# An antibody Fv against a Flammeovirga pectinis acyltransferase

The target was an acyltransferase from Flammeovirga pectinis, possibly a single domain of it: MYISMFLKEEKQKFIGIGSIIVSREYISIGKGTHVAEYTVIRDQDHLISDLNKFHTKPIIIKENVWICNKVSILKGTTINSNSILGAHAVVNKDIPANSLAVGIPVEIK

The starting antibody was: VH: QVQLQESGPGLVKPSETLSLTCAVSGHSVTSHALWGWIRQPPGRGLEWIGSIFNRDLTFTNPSLKSRATISVDTSKNQFSLKLNSVTAADTAVYYCARTPPDNFLYLYWGQGTLVTVSS VL: DIQLTQSPSFLSASVGDRVTIICRASQGIIDELAWYQQKPGKAPKLLIYAADRLQSGVPSRFSGSGSGTEFTLTISSLQPEDFATYYCQQGLDVSATFGQGTKVEIK

Structure prediction before any mutation:
Amino acid sequence: MYISMFLKEEKQKFIGIGSIIVSREYISIGKGTHVAEYTVIRDQDHLISDLNKFHTKPIIIKENVWICNKVSILKGTTINSNSILGAHAVVNKDIPANSLAVGIPVEIK
Amino acid sequence: QVQLQESGPGLVKPSETLSLTCAVSGHSVTSHALWGWIRQPPGRGLEWIGSIFNRDLTFTNPSLKSRATISVDTSKNQFSLKLNSVTAADTAVYYCARTPPDNFLYLYWGQGTLVTVSS
Amino acid sequence: DIQLTQSPSFLSASVGDRVTIICRASQGIIDELAWYQQKPGKAPKLLIYAADRLQSGVPSRFSGSGSGTEFTLTISSLQPEDFATYYCQQGLDVSATFGQGTKVEIK
């Protein structure tokens, strides 16, 4: 999913090359958020009991989030405003506003 | 292109505050990047002092955390370092630097400014 | 925090030599490592990022390799302008950590 806004005086969303957004339920990305290259954002996972089916949970990415390259954002996470996700991070939990999260899986620093 | 230039006094007395400013051109200081201060004592290696993201989220080397303050002035497109209670050990070339939007690896560097701490 | 140790600290070499510098991390950093060249009186210049990616404008005699905890910078045929100090930096965490440096001198 690509979102382009005609906002001359506000920061626009940016989604870097090779990034993949797979939405089966709901994914939102706030204004001014930067998604760098080769990041994966998906709101689903296969059901262990039946690999032909999915468990979905919304992803909410708020305003002015800086997502570095090669990040994985997993289902059911909220990334609050003005936060940083370091390169290669695997985000499996909510990230508070004005926070840094790094690692596999992320730790909030 | 992004250009960074340090400015400030080259001589600071012991126990006083070292103050430096980095003027930024070519990009907004509120861009998605870390804006950092890195220093190098004469003949020694590089030491990260700290970085700032988007005016108010700062990260500081634990060894300097009690003395170092990094701030942004968006109206002038500048960011600054204050280092309190300096000693001769703080004599160094001070660089301002910026990461790309992809990672935390510093790509753009100022030319550096020597600050000498001496009576 | 993540510590970086370079080896050797000093290296004496001749023009035309193959030069190899190693950077070891105290914990895994995947591929988030940069190599810098610094000449006297100048700011560091980025040579290699993401362990093995050549920065634009850097001569192809420079190459990087490694992942995890051990990384290598190689200069395939040393040139007169390559006598400098080289630093590695990790970028997995915001707390930028630099190696202590490797000075490459004329033999």
């Amino acid at each position: 999913m690509y979102i382009s806004m005609f906002l001359k005086e506000e920061k626009q969303k940016f989604i870097g090359i090779g990034s993949i957004i797979v939405s089966r339920e709901y994914i939102s990305i706030g204004k001014g958020t930067h998604v760098a290259e080769y990041t994966v954002i998906r709101d689903q996972d296969h059901l262990i009991s039946d690999l032909n089916k999915f468990h979905t949970k919304p992803i909410i990415i708020k305003e002015n989030v800086w997502i570095c390259n090669k990040v994985s954002i997993l289902k059911g996470t909220t990334i609050n405003s003005n936060s940083i996700l370091g390169a290669h991070a695997v985000v499996n939990k909510d990230i508070p506003a004005n926070s840094l999260a790094v690692g596999i899986p992320v730790e909030i620093k | 292109q992004v250009q960074l230039q340090e400015s400030g006094p080259g001589l600071v007395k012991p126990s006083e505050t070292l103050s430096l400013t980095c003027a930024v051109s070519g990009h907004s200081v509120t861009s998605h990047a870390l804006w950092g201060w890195i220093r190098q004592p004469p003949g020694r290696g590089l030491e990260w002092i700290g970085s700032i993201f988007n005016r108010d989220l700062t990260f500081t080397n634990p060894s300097l955390k009690s003395r170092a303050t990094i701030s942004v002035d968006t109206s002038k497109n500048q960011f600054s370092l204050k280092l309190n209670s300096v000693t001769a050990a703080d004599t160094a070339v001070y660089y301002c630097a910026r990461t790309p939007p992809d990672n935390f690896l510093y790509l753009y560097w100022g030319q550096g400014t020597l600050v000498t701490v001496s009576s | 925090d993540i510590q970086l140790t370079q080896s050797p600290s000093f290296l004496s070499a001749s023009v035309g030599d193959r030069v190899t510098i190693i950077c070891r991390a105290s914990q895994g950093i995947i591929d988030e490592l940069a190599w810098y060249q610094q000449k006297p009186g100048k700011a560091p210049k980025l040579l290699i990022y993401a362990a093995d990616r050549l920065q634009s404008g850097v001569p192809s005699r420079f190459s990087g390799s490694g992942s995890g905890t051990e990384f290598t910078l190689t200069i395939s045929s040393l040139q007169p302008e390559d006598f400098a100090t080289y630093y590695c930096q990790q970028g997995l965490d915001v707390s930028a950590t630099f190696g202590q440096g490797t000075k490459v001198e004329i033999k």

Antibody residues are marked VH or VL and numbered sequentially along each chain; unmarked residues belong to the target. All structures and binding outcomes here were computed, not measured.

The site combined strands and loops. Target Trp66 lay against VH His32, Leu34, Phe53 and Phe104, and the neighbouring Ile84 and Leu100 met further hydrophobic VH side chains. CDR-H3 reached the loop residues Glu37 and Asn69, while VL faced Lys70, His88 and Lys109. Each variant was built on, and compared with, the best design so far, called the incumbent.

## CDR-H3, CDR-L3 and their neighbours

With VH leucine 34 to lysine and VH aspartate 102 to tryptophan included, the binder was predicted to fall far short of the incumbent. It could not be placed reliably on the target. The leucine had rested against Trp66 and the aspartate against Asn69, so a buried charge or excess bulk might have been responsible.

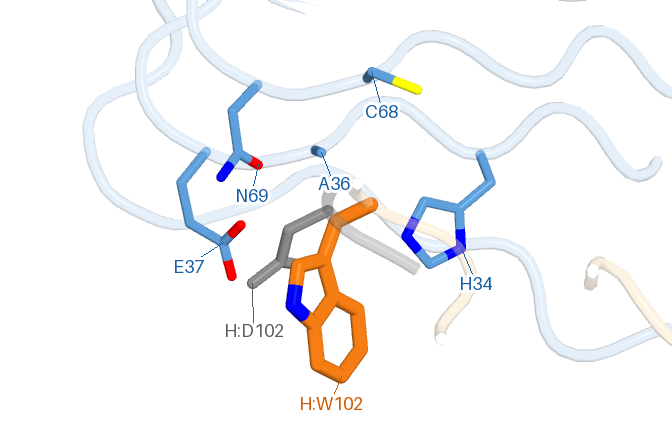
VH aspartate 102 to tryptophan near Glu37 and Asn69, with the old side chain gray, the new one orange and target residues blue. Throughout, dashed lines are the polar contacts of just the one model drawn; the discussion ignores those that don't recur across predictions.

The VL aspartate 93 to valine variant was dropped, with weaker predicted binding. The aspartate had formed a salt bridge with Lys109, whereas valine only grazed Val102. A new contact between VL Leu92 and His88 apparently did not repay the lost charge pair.

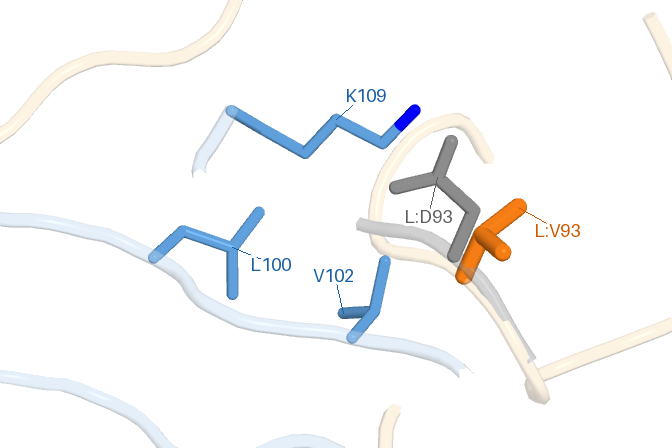
VL aspartate 93 to valine, with Leu100, Val102 and Lys109.

The model suggested that VH asparagine 103 to tyrosine left affinity far lower than before. The asparagine had only brushed Trp66, Cys68 and Asn69, yet this swap alone left no dependable binding arrangement. There was probably too little room for an aromatic ring.

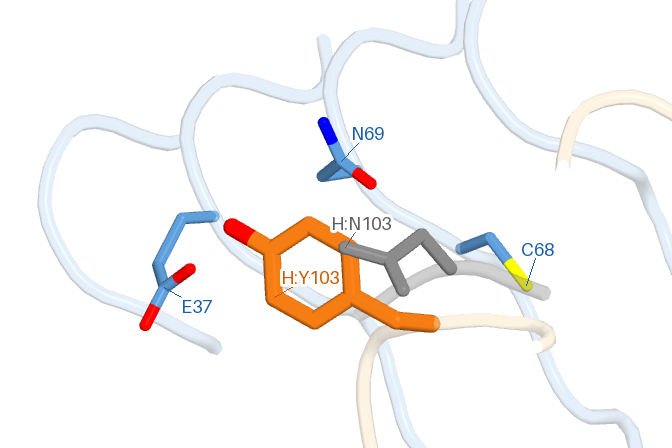
VH asparagine 103 to tyrosine, with Glu37, Cys68 and Asn69.

Swapping VL leucine 92 to tyrosine was expected to leave binding about as it was. Leucine had skimmed Ala87 and Val102, and tyrosine skimmed Val102, Gly103 and Ile104. The ring seemed to fit without gaining a firm hold, and the swap was not kept.

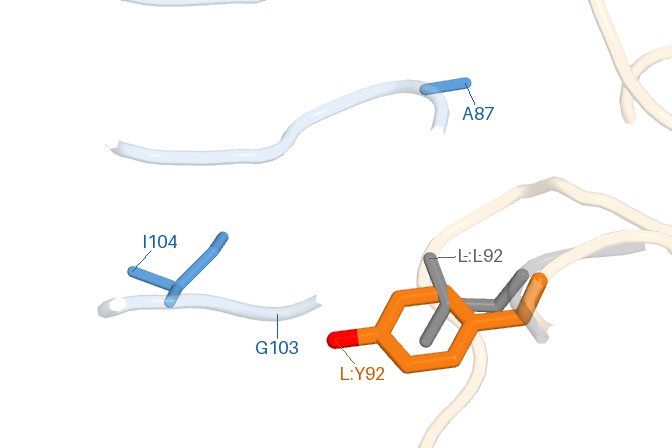
VL leucine 92 to tyrosine, with Ala87, Gly103 and Ile104.

## Around Trp66, Asn69 and His88

Carrying VH histidine 32 to glycine, leucine 34 to isoleucine and phenylalanine 53 to methionine, the binder was predicted to do far worse than the incumbent. Its position on the target became uncertain. All the original side chains had touched Trp66, and the histidine had also hydrogen-bonded to Asn64 and the Gly32 backbone. Removing both rings probably dismantled this cluster, though no single swap could be blamed.

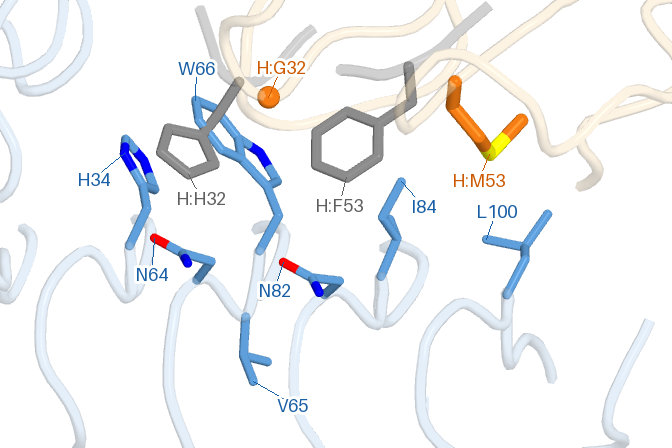
VH histidine 32 to glycine and phenylalanine 53 to methionine, with His34, Asn64, Trp66 and Ile84.

The variant with VH leucine 34 to tyrosine and VH aspartate 102 to threonine was rejected, its predicted binding much poorer. Again no credible complex emerged. Tyrosine might have crowded Trp66, or branched threonine might have fitted badly beside Asn69.

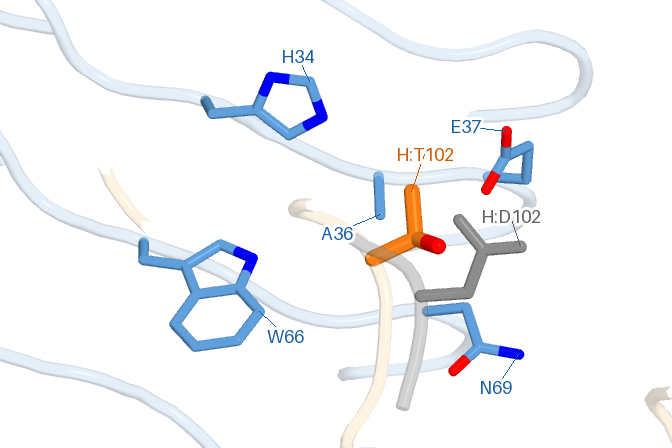
VH aspartate 102 to threonine, with Ala36, Glu37 and Asn69.

In the model, VH aspartate 102 to serine raised affinity. Aspartate had held its negative charge close to that of Glu37. Serine hydrogen-bonded to Glu37 instead, while preserving the packing and backbone hydrogen bond with Asn69. Trading repulsion for attraction was the likely benefit, and this variant became the incumbent.

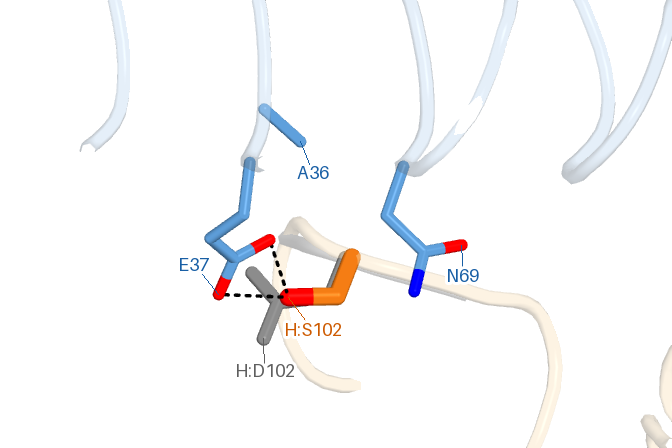
VH aspartate 102 to serine, with Ala36, Glu37 and Asn69.

Together, VH proline 101 to serine and VL isoleucine 30 to phenylalanine were expected to improve binding. Serine retained the proline's contacts with His34 and Trp66 and added a hydrogen bond to His34. The larger phenylalanine stayed against His88 and also reached Ile104. Nearby, VL Glu32 gained a hydrogen bond to Asn69, while VL Asp31 lost its bond to His88. Either swap could have helped, and both were carried forward.

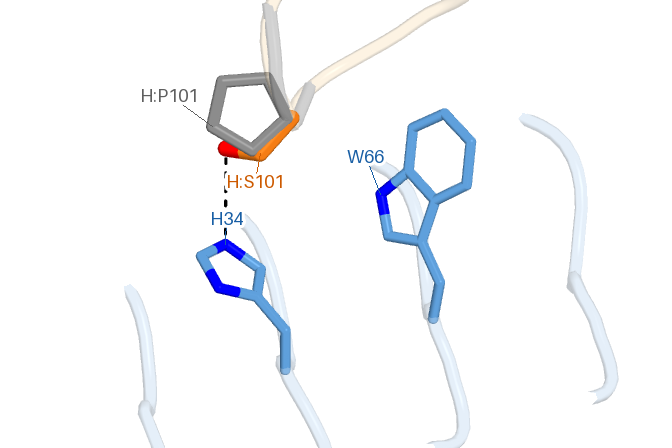
VH proline 101 to serine, with His34 and Trp66.

## The Ile84 patch and CDR-H3

With VH leucine 57 to isoleucine, VH phenylalanine 59 to asparagine and VL leucine 92 to glutamate, the binder was predicted to trail the incumbent badly. Isoleucine lost the leucine's contact with Ser99, and glutamate drew back from Ala87 and His88. Where phenylalanine had covered Ile84 and Leu100, asparagine scarcely reached Leu100. The shared cost was plausibly a loss of hydrophobic packing.

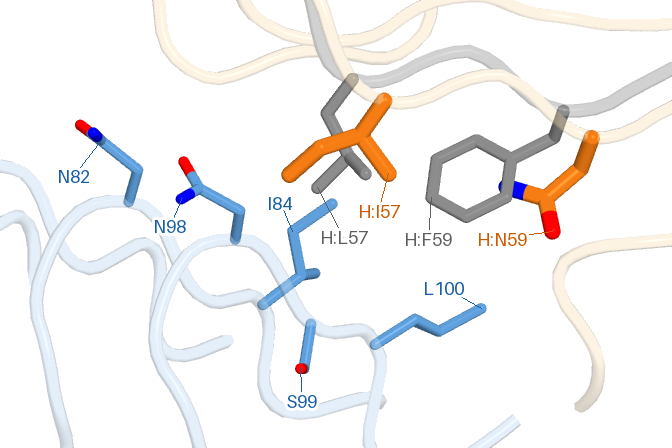
VH leucine 57 to isoleucine and phenylalanine 59 to asparagine, with Ile84, Ser99 and Leu100.

The variant combining VH phenylalanine 53 to leucine, VH serine 102 to glycine and VL leucine 92 to aspartate was discarded, with far weaker predicted binding. No trustworthy complex was obtained. The swaps removed a ring from Trp66 and Ile84, the hydroxyl that bonded Glu37, and a nonpolar contact with Ala87 and His88. Any of these might have mattered.

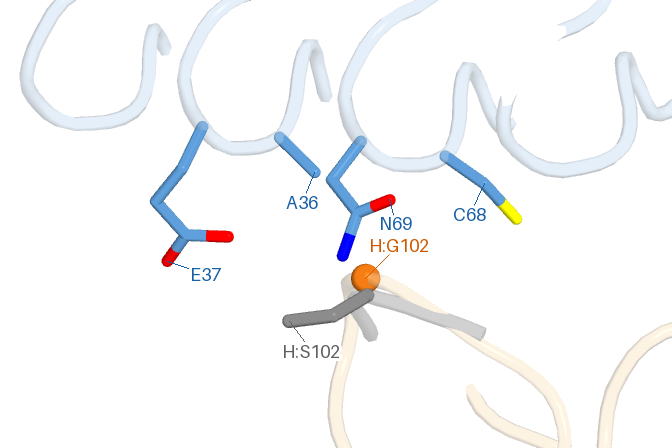
VH serine 102 to glycine, with Ala36, Glu37 and Asn69.

The model suggested that VH leucine 57 to methionine, proline 100 to serine and asparagine 103 to serine left affinity higher than before. Methionine met Ile84, Asn98 and Ser99 as leucine had, and both serines remained at the fringe of contact. VH Ser102 gained a further backbone hydrogen bond to Asn69, but VH Ser101 lost its bond to His34 and some packing elsewhere slipped. The contacts did not clearly explain the gain. All three swaps entered the incumbent.

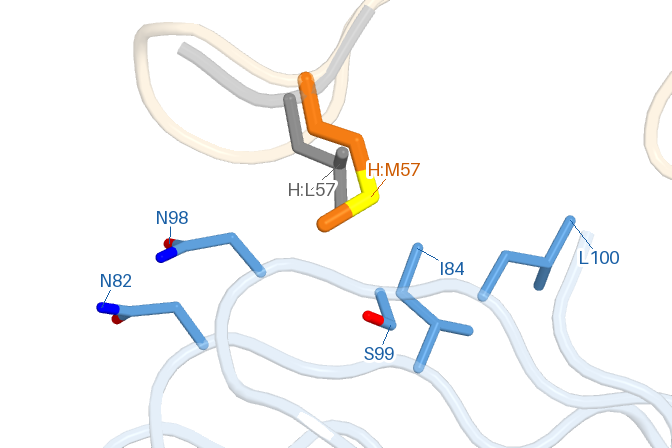
VH leucine 57 to methionine, with Ile84, Asn98 and Ser99.

## CDR-H1, CDR-H3 and the VL side

Changing VH alanine 33 to serine was expected to make little difference to binding. Both small side chains only grazed Trp66. The hydrogen bond from VH Ser101 to His34 returned without evident benefit, and the incumbent stood.

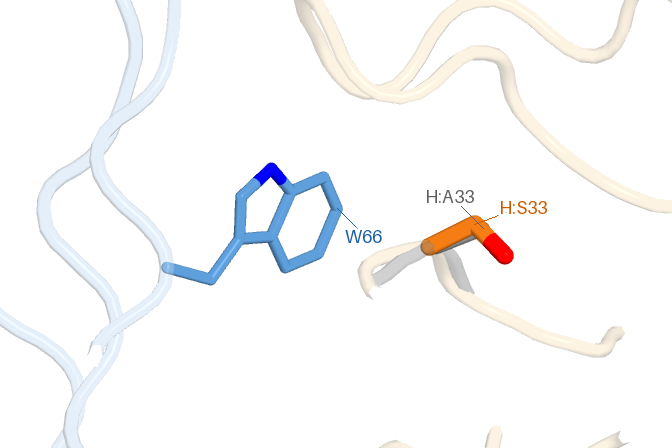
VH alanine 33 to serine, with Trp66.

Once VH histidine 32 to isoleucine, VH serine 103 to valine and VL arginine 53 to isoleucine were included, the binder was predicted to underperform the incumbent. VH Ile32 still lay against His34 and Trp66 but could not make the histidine's hydrogen bonds to Gly32 and Asn64. The valine remained peripheral, though adjacent VH Ser102 loosened its hold on Asn69. VL position 53 had no lasting contact in either form. The lost polar contacts were a likely cause.

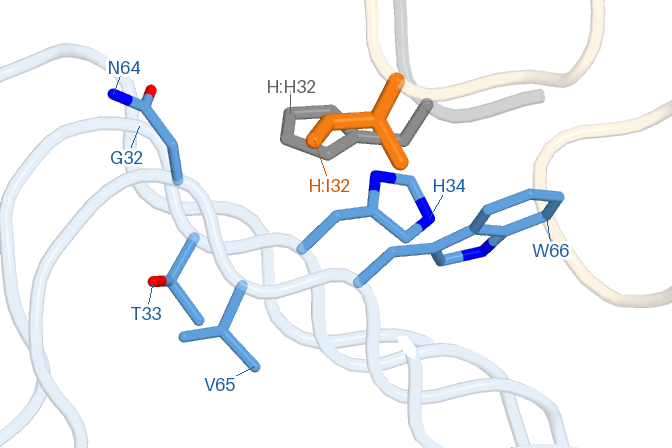
VH histidine 32 to isoleucine, with Gly32, His34, Asn64 and Trp66.

The variant with VH serine 102 to threonine and VL phenylalanine 30 to threonine was set aside, predicted to bind far worse. VH Thr102 kept the backbone bonds with Asn69 and touched Ala36, but lost the hydrogen bond to Glu37. VL Thr30 hydrogen-bonded to His88 but no longer reached Ile104. The new contacts apparently could not replace the old.

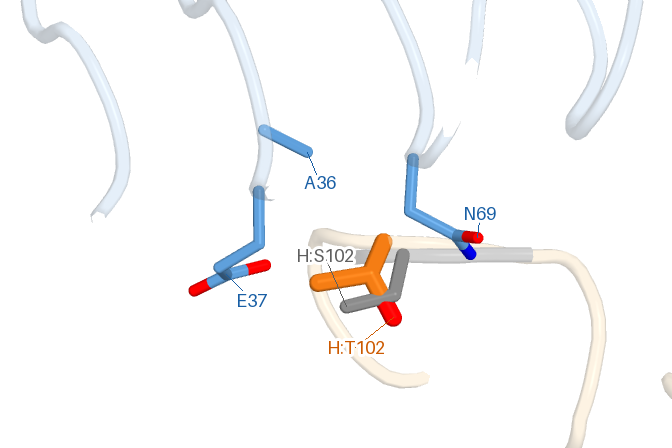
VH serine 102 to threonine, with Ala36, Glu37 and Asn69.

According to the model, VL glutamine 55 to glutamate left affinity about where it was. Neither side chain engaged the target steadily, so the added charge presumably had no partner. The swap was not retained.

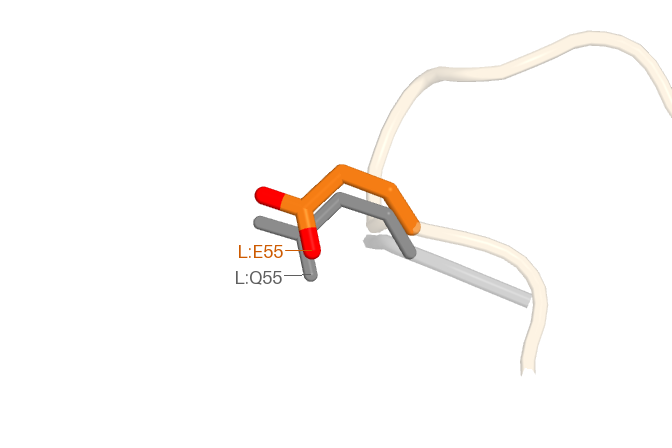
VL glutamine 55 to glutamate, with no target residue close enough to be drawn.

## What the target favoured

The best design carried VH Met57, Ser100, Ser101, Ser102 and Ser103, with VL Phe30. Its modelled interface was confident, and it was predicted to bind far better than the starting antibody.

Its sequence was: VH: QVQLQESGPGLVKPSETLSLTCAVSGHSVTSHALWGWIRQPPGRGLEWIGSIFNRDMTFTNPSLKSRATISVDTSKNQFSLKLNSVTAADTAVYYCARTSSSSFLYLYWGQGTLVTVSS VL: DIQLTQSPSFLSASVGDRVTIICRASQGIFDELAWYQQKPGKAPKLLIYAADRLQSGVPSRFSGSGSGTEFTLTISSLQPEDFATYYCQQGLDVSATFGQGTKVEIK

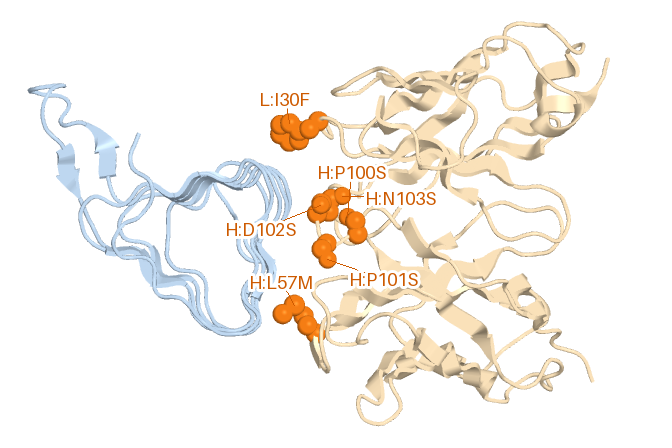
The final complex, with the target pale blue, the binder pale orange and side chains that differ from the start as orange spheres.

The predictions favoured a hydrophobic cover over Trp66, Ile84 and Leu100, supplied by VH Leu34, Phe53, Met57, Phe59 and Phe104 and by VL Val94. At its rim, VH His32 offered both a ring and hydrogen bonds. On the VL side, Phe30 spanned His88 and Ile104, Asp31 paired with Lys70, and Glu32 bonded to Asn69 and His88. Much of this evidence came from contacts or combined swaps, so individual contributions remained uncertain.

The clearest single preference was at VH 102, for a small, neutral hydrogen-bond donor facing Glu37, with its backbone paired to Asn69. Serine suited that place, whereas threonine appeared only in variants predicted to bind much worse.

The predictions argued against a negative charge beside Glu37, a large ring at VH 103, and thinning the packing around Trp66 and Ile84. They also favoured keeping aspartate over valine at VL 93, although its salt bridge to Lys109 was not among the final design's main contacts.